The target is chloramphenicol O-acetyltransferase type A from Marivirga.

Target sequence: MKKVNLKQHPRTDHFNFFRAFDEPFYGVNINLECTEAYNYCKQKDISFYHYYLHKILIAVNAIPEMRYRIVEDEIFDVEVVHASATVLRDDKTFGYSRMIFDENFFVFSQSLRAEIDRIKSESGLDVMKGMVDVIHFTAIPWIKFTAISHARHLGVDDSMPKISTGKIYKESSEIFMPFSVHVNHSLVDGYHLGQFIEKLESLIK

Starting minibinder sequence: SREETLAELKEELREAVANGDEEAADETLYLIMQVLGDEALYDKFQDYQVNGDEEDGITLQDLVDEVAAQ

Co-folded model of the target and the binder:
């Protein structure tokens, strides 16, 4: 990962202002139209879950500010962003996965299957310490949400984007997926979030 | 154990279906699929969510029956 030079960065004052907030996170909730992506996956016999998570990671990796992380009061570009999602184990406990991004969908999809198998073969809390090069991802596919919030500890220097998806549904021959993204405002403005959403919409349409 | 967890979740699923509680049924199905780790079953779950109201679509009962056979 590469250190971002705050002394020459135009957002230095914004970073210092927003990181002082007790709750520096903000976000948006949208309904992603995903008709073509869903139908493509069905036609090609491809997991829609693996596919849309791959597209989320492509969009995250395309926007520099979505790759920025706060580590020991410094900003780093982690260069490649992966996903960490909860995986339910056989004993109703959960572990945190590390789903390694690859631009090749089939490489990503196979890596995701292997990681799920690994987490299910373990017990106890996983080792998420120092895992800053991820988004935190949660699927809640039994709720057609219009808005969502996430639990977090106040005063923690958390900088990983939080992304959730909900129950997909068909409306007037179009397919929609509830989508939520929350980001640390010290690193990401509405402009950057708009770029991310625009990119994602172009990938999943 | 996996077997005990699945047995509990399958009973919860039966109760949710019997009560007509679709949100609880959907959640319980998702948890069962997570414990099973069955990718193809998860794809069918999404098909049910998209097409479950269509005449020839995969229904909630189709998924309940498939899970019960596991």
């Amino acid at each position: 990962m590469k250190k971002v030079n705050l002394k020459q960065h135009p957002r230095t004052d914004h970073f210092n202002f927003f990181r002082a907030f007790d709750e520096p996170f903000y976000g948006v909730n949208i309904n992603l139209e995903c008709t073509e992506a869903y139908n493509y996956c069905k036609q090609k016999d491809i997991s829609f879950y693996h596919y849309y998570l791959h597209k989320i990671l492509i969009a995250v990796n395309a926007i520099p500010e979505m790759r920025y992380r706060i580590v020991e009061d410094e900003i780093f570009d982690v260069e490649v962003v992966h996903a960490s999602a909860t995986v339910l184990r056989d004993d109703k406990t959960f572990g945190y996965s590390r789903m390694i991004f690859d631009e090749n969908f089939f490489v990503f999809s196979q890596s995701l299957r292997a990681e799920i198998d690994r987490i299910k073969s373990e017990s106890g809390l996983d080792v998420m310490k120092g895992m800053v090069d991820v988004i935190h991802f949660t699927a809640i596919p039994w709720i057609k949400f219009t808005a969502i919030s996430h639990a977090r500890h106040l005063g923690v220097d958390d900088s990983m984007p939080k992304i959730s998806t909900g129950k997909i549904y068909k409306e007037s021959s179009e397919i929609f997926m509830p989508f939520s993204v929350h980001v640390n405002h010290s690193l990401v403005d509405g402009y950057h979030l708009g770029q991310f959403i625009e990119k994602l919409e172009s990938l999943i349409k | 154990s996996r077997e005990e967890t699945l047995a509990e979740l399958k009973e919860e699923l039966r109760e949710a279906v019997a009560n007509g509680d679709e949100e609880a049924a959907d959640e319980t199905l998702y948890l069962i699929m997570q414990v099973l780790g069955d990718e193809a079953l998860y794809d069918k779950f999404q098909d049910y969510q998209v097409n479950g109201d269509e005449e020839d679509g995969i229904t909630l009962q189709d998924l309940v029956d498939e899970v019960a056979a596991q």

Every structure and binding outcome here is a computed prediction, not a measurement.

Is the binder mutant E12V/E39Q predicted to bind worse than the running best, which for now is the starting design?

Result: Yes, worse. Binder E39, in helix 3, forms a salt bridge with target R113, whereas neutral Q39 rests against target S47. V12 also gives up a faint contact with target K92. The lost charge pair is the likelier cause, and neither replacement is kept.

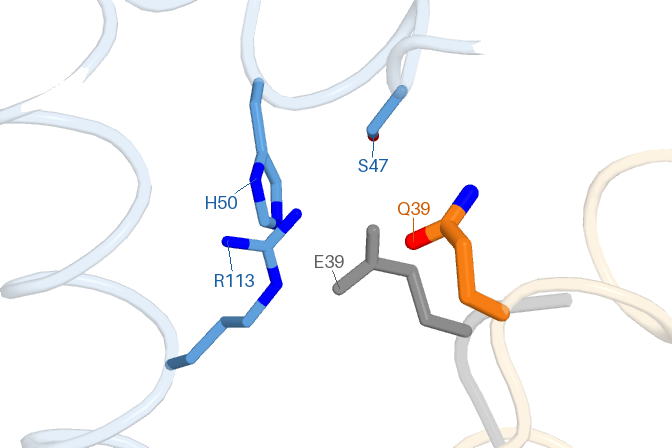
E39Q with target S47, H50 and R113, showing the old side chain in gray, the new one in orange and target residues in blue. The close-ups each come from a single predicted structure, whose polar contacts are dashed; the description keeps to bonds found in a majority of the models.

Does R2V/E27D retain, exceed or fall short of the running best's predicted binding?

Result: It falls far short. Binder R2 normally pairs with target D90, and binder E27 lies against target W142. Valine cannot make that salt bridge, which may matter, but the mutant cannot be reliably placed on the target, so its contacts are unknown.

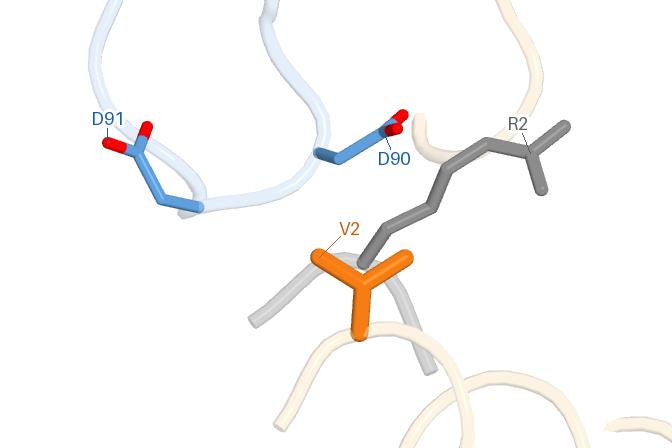
R2V with target D90 and D91.

What does D26Y/Q49L do to the modelled interaction with the target?

Result: It loosens the interaction. Binder Y26, in helix 2, still meets target W142 but lacks aspartate's salt bridge to target K167. Binder L49 touches target K167 and I168 but loses glutamine's hydrogen bond to the target P141 backbone. Nonpolar contact seems a poor trade for these polar links.

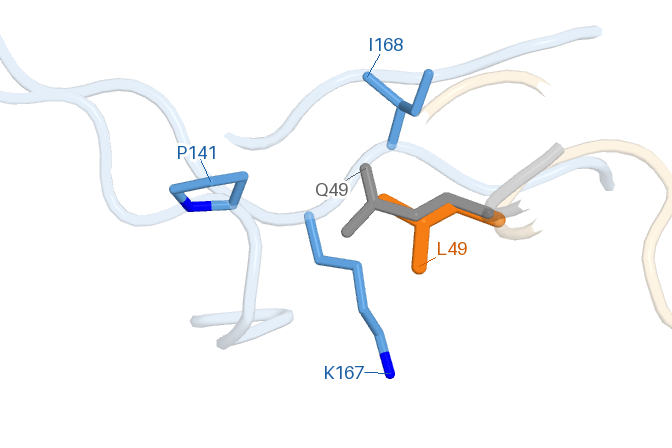
Q49L with target P141, K167 and I168.

Which word fits the predicted binding of E23W/E39M: stronger or weaker?

Result: Weaker, by a wide margin. Binder W23 settles against target W142 and I143, which glutamate only grazes. However, M39 abandons the salt bridge to target R113, and the one between binder E54 and target K170 disappears too. These losses probably outweigh the added aromatic contact.

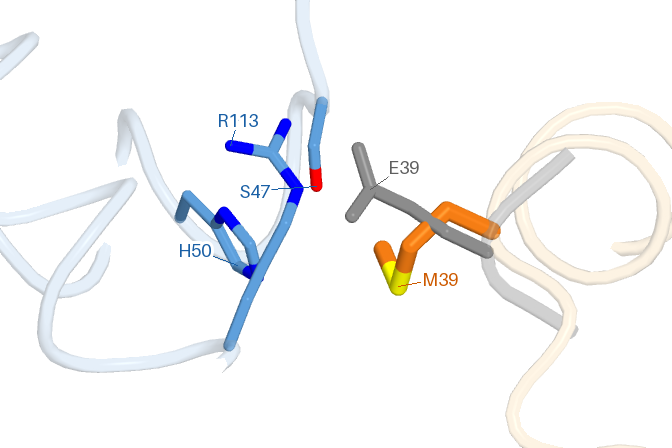
E39M with target S47, H50 and R113.

How is R2Y/D47S expected to fare compared with the running best?

Result: It fares worse. Binder Y2 stays beside target D90 without a charge to pair with it. In helix 3, binder D47 hydrogen-bonds to target Y38 and forms a salt bridge with target K42, while the shorter serine hardly reaches either. Either loss could explain the decline.

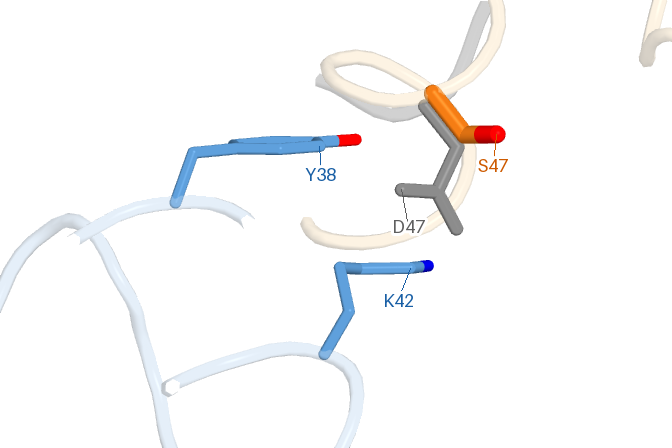
D47S with target Y38 and K42.

What does E23F/D47Y do to predicted affinity?

Result: It lowers it. Binder F23 gains closer contact with target W142 and I143, but Y47 only skims target Y38 and K42, and binder Q46 leaves target F48. Neither a small nor a large neutral residue reproduces D47's bonds, suggesting that its carboxylate matters.

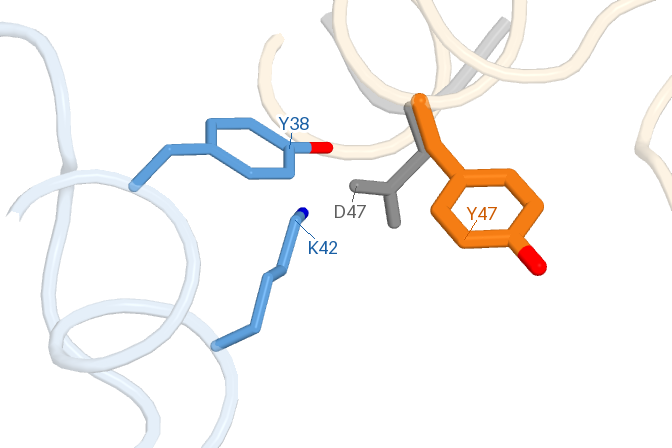
D47Y with target Y38 and K42.

Is V50T/E54D computed to bind worse than the running best?

Result: Yes, worse. Binder V50 nestles among target Y38, I168, K170 and I175, while the similarly sized but polar threonine keeps only the isoleucines. In the following binder loop, D54 loses glutamate's salt bridge to target K170, presumably because it is too short to reach.

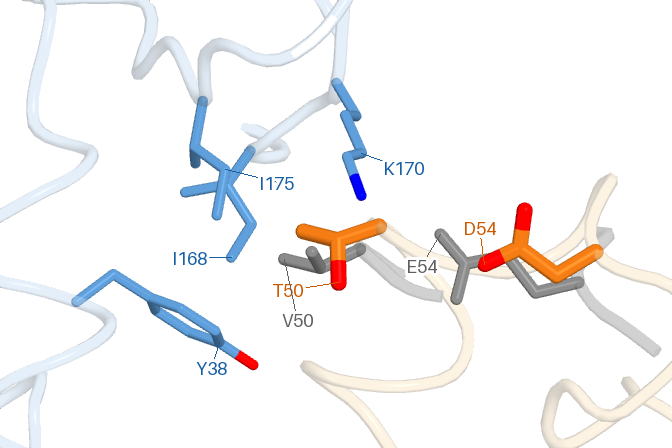
V50T/E54D with target Y38, I168, K170 and I175.

Is Y42F/D43E predicted to retain, exceed or fall short of the running best's binding?

Result: It retains it. Binder F42 touches target Y49 more lightly than tyrosine does. E43 exchanges a backbone hydrogen bond with target K42 for glancing contacts in the same area. Both positions appear to tolerate conservative changes, but with no gain the starting design remains the running best.

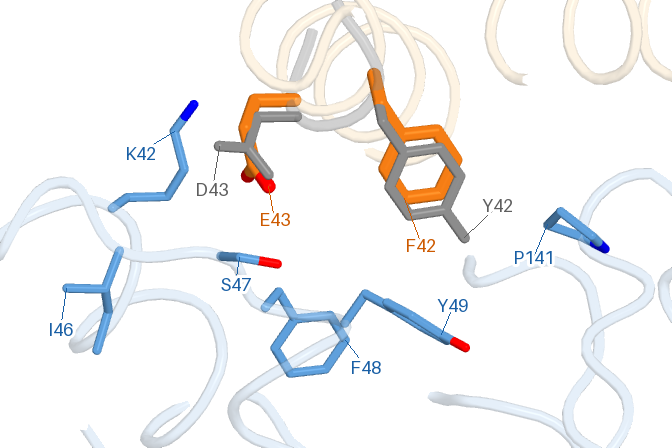
Y42F/D43E with target K42, I46, S47, F48 and Y49.

What is R2Q/V35A expected to do to the interaction?

Result: It loosens it greatly. Binder Q2 touches target D90 without a salt bridge. In helix 2, binder V35 leans on target L88 and makes a backbone hydrogen bond to target K120, and alanine keeps neither. Lost charge and lost hydrophobic bulk may both contribute.

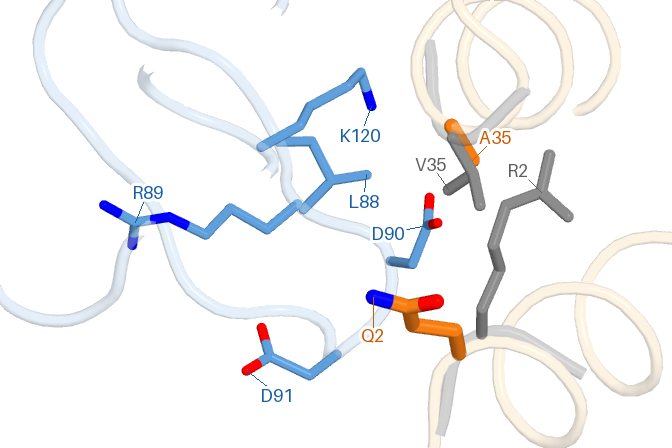
R2Q/V35A with target L88, D90 and K120.

Is the modelled binding of D26R/Q34W stronger or weaker?

Result: Much weaker. No trustworthy bound arrangement emerges, so only the old contacts offer clues. Binder D26 pairs with target K167, which arginine could repel. Binder Q34 sits against target L88 and makes a backbone hydrogen bond to target K120, and tryptophan may be too bulky there.

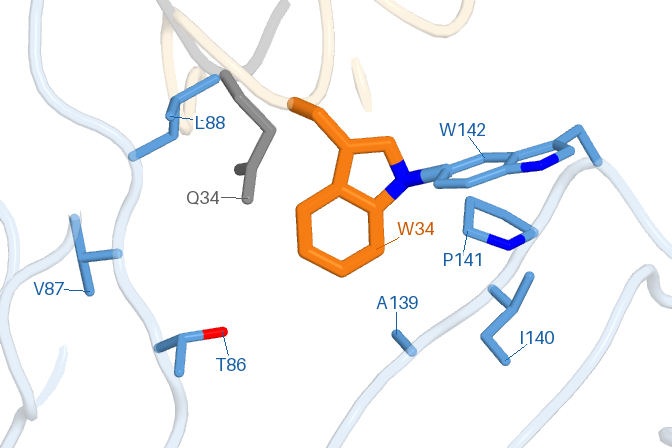
Q34W with target L88, A139, P141 and W142.

How does E27S/E54A fare against the running best in the prediction?

Result: It fares worse. Binder S27 maintains contact with target W142. A54, however, cannot form the salt bridge to target K170, and binder N51 loses its hydrogen bond to that same lysine. Releasing K170 is the more plausible cause.

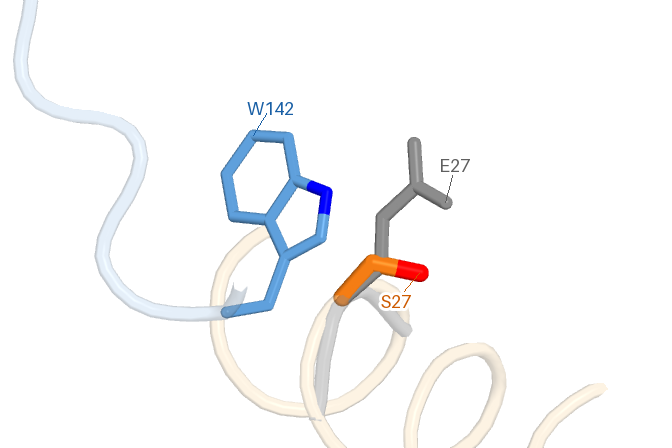
E27S with target W142.

What does E27K/V35I do to computed affinity?

Result: It raises it, and this mutant becomes the running best. Binder K27 lies along target W142 as glutamate does, despite the reversed charge. I35 keeps target L88 and extends to target D90, though the backbone hydrogen bond to target K120 is gone. The extra bulk may help, but the two effects cannot be separated.

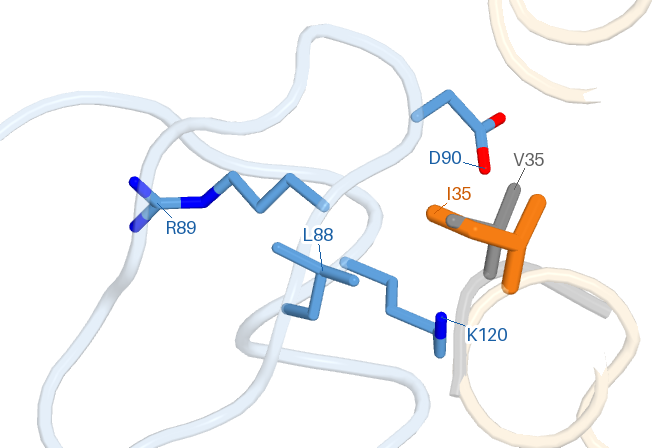
V35I with target L88, R89, D90 and K120.

Is K27Q/Q49F expected to bind worse than the new running best?

Result: Yes, worse. Binder Q27 still meets target W142. F49 covers target P141, K167 and I168, but its ring cannot hydrogen-bond to the P141 backbone. As with leucine earlier, that missing bond is a likely cost.

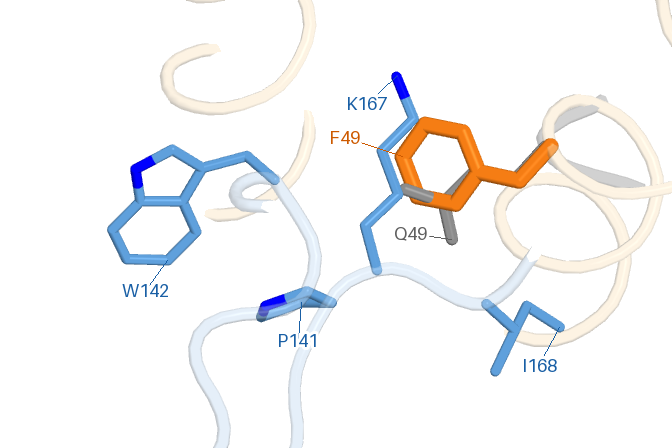
Q49F with target P141, W142, K167 and I168.

Does S1Q/Q49R retain, exceed or fall short of the running best's modelled binding?

Result: It falls far short, and its position on the target is too uncertain to assign contacts. Binder S1 only brushes target D90, so suspicion falls on R49, which would put a longer, positive side chain near target K167 and could disrupt the bond to target P141.

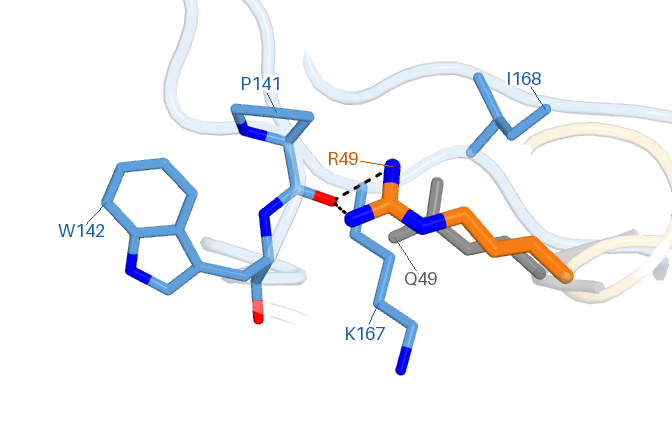
Q49R with target P141, W142, K167 and I168.

What does G37D/Q46L do to the predicted interaction?

Result: It tightens it, and both replacements join the running best. Where binder Q46 touches target F48, leucine also reaches target I168, plausibly suiting this nonpolar patch. In a binder loop, D37 adds contact with target K120 that glycine lacks, though it approaches the similarly charged target D117. Binder D43 loses its backbone hydrogen bond to target K42. Either replacement could supply the net gain.

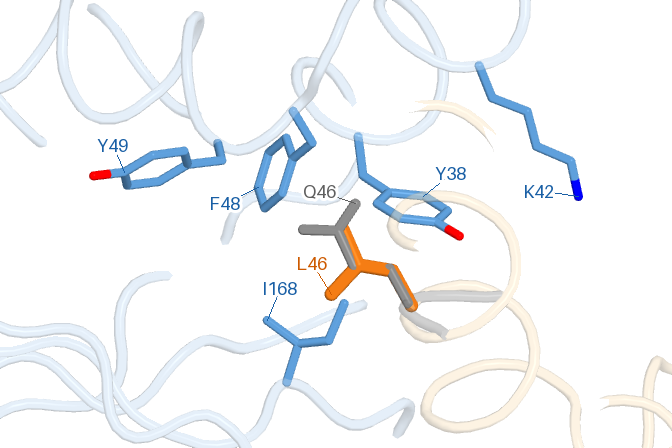
Q46L with target Y38, K42, F48, Y49 and I168.

Which describes the expected binding of I35V/N51E: stronger or weaker?

Result: Neither; it is about equal, so the running best stands. Binder V35 holds target L88 but lets go of target D90. E51 swaps asparagine's hydrogen bond to target K170 for a salt bridge to target K42. The changes may offset each other, or each may matter little.

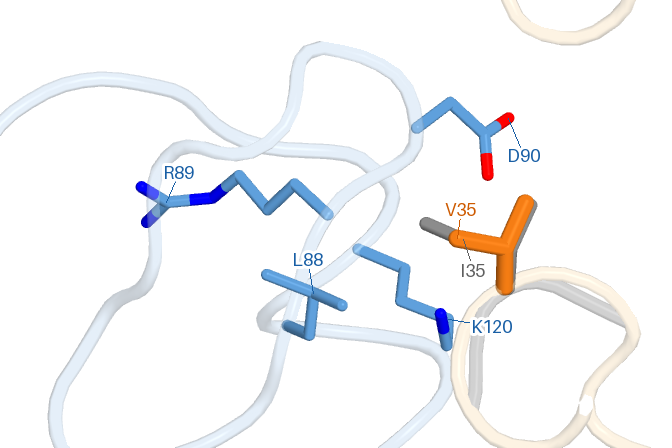
I35V with target L88, R89, D90 and K120.

How is T5R/Y42M predicted to fare compared with the running best?

Result: It fares far worse. Binder T5, in helix 1, hydrogen-bonds to the backbone of target D90, whereas arginine keeps only the contact with target K92. M42 loses light contacts with target Y49 and P141, and binder D47 loses its hydrogen bond to target Y38. The broken hydrogen bonds probably contribute.

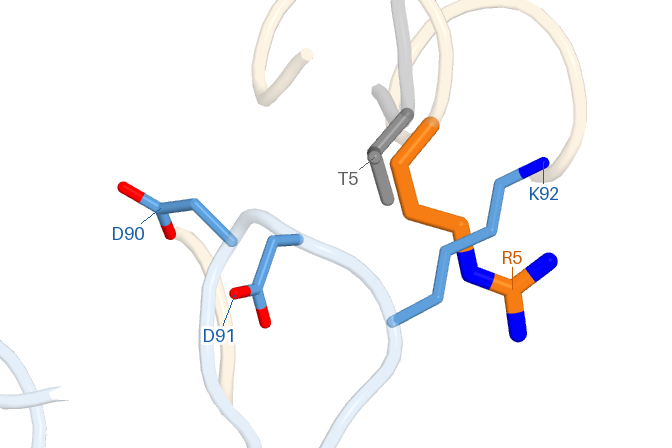
T5R with target D90, D91 and K92.

The best design overall carries E27K/V35I/G37D/Q46L and is predicted to bind better than the start, with a confidently modelled interface.

Final sequence: SREETLAELKEELREAVANGDEEAADKTLYLIMQILDDEALYDKFLDYQVNGDEEDGITLQDLVDEVAAQ

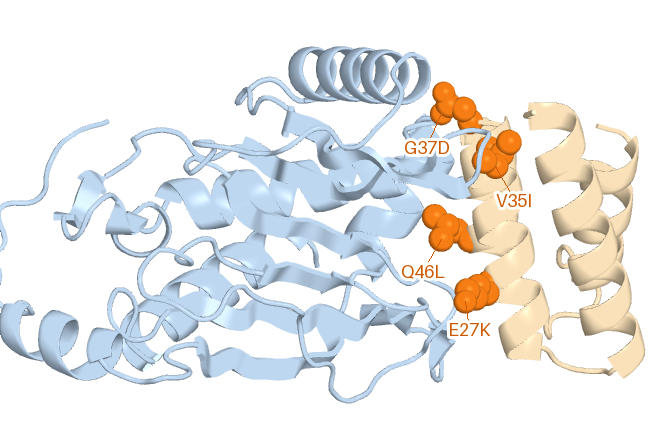
The whole final complex, with the target in pale blue, the binder in pale orange and side chains that differ from the start as orange spheres.

The predictions favor a binder that combines nonpolar contact with well-placed polar groups, although replacements come in pairs here, so each position's role is inferred. Medium-sized aliphatic side chains suit binder position 35 at target L88, position 46 at target F48 and I168, and position 50 near target Y38, I168 and I175. Binder Y30 and F45 at target P141, and L31 at target L88, also line the interface but are untested.

The favored salt bridges join binder D26, E39, D47 and E54 to target K167, R113, K42 and K170, respectively. The predictions also favor binder R2 beside target D90, K27 along target W142, and T5 and Q49 for hydrogen bonds to the target backbone. Binder positions 42, 43 and 51 appear more forgiving. The changes to avoid are those accompanying predicted losses: neutralizing, reversing or shortening the paired acids, shrinking position 35 to alanine, crowding position 34, or giving up a hydrogen bond merely to add hydrophobic surface.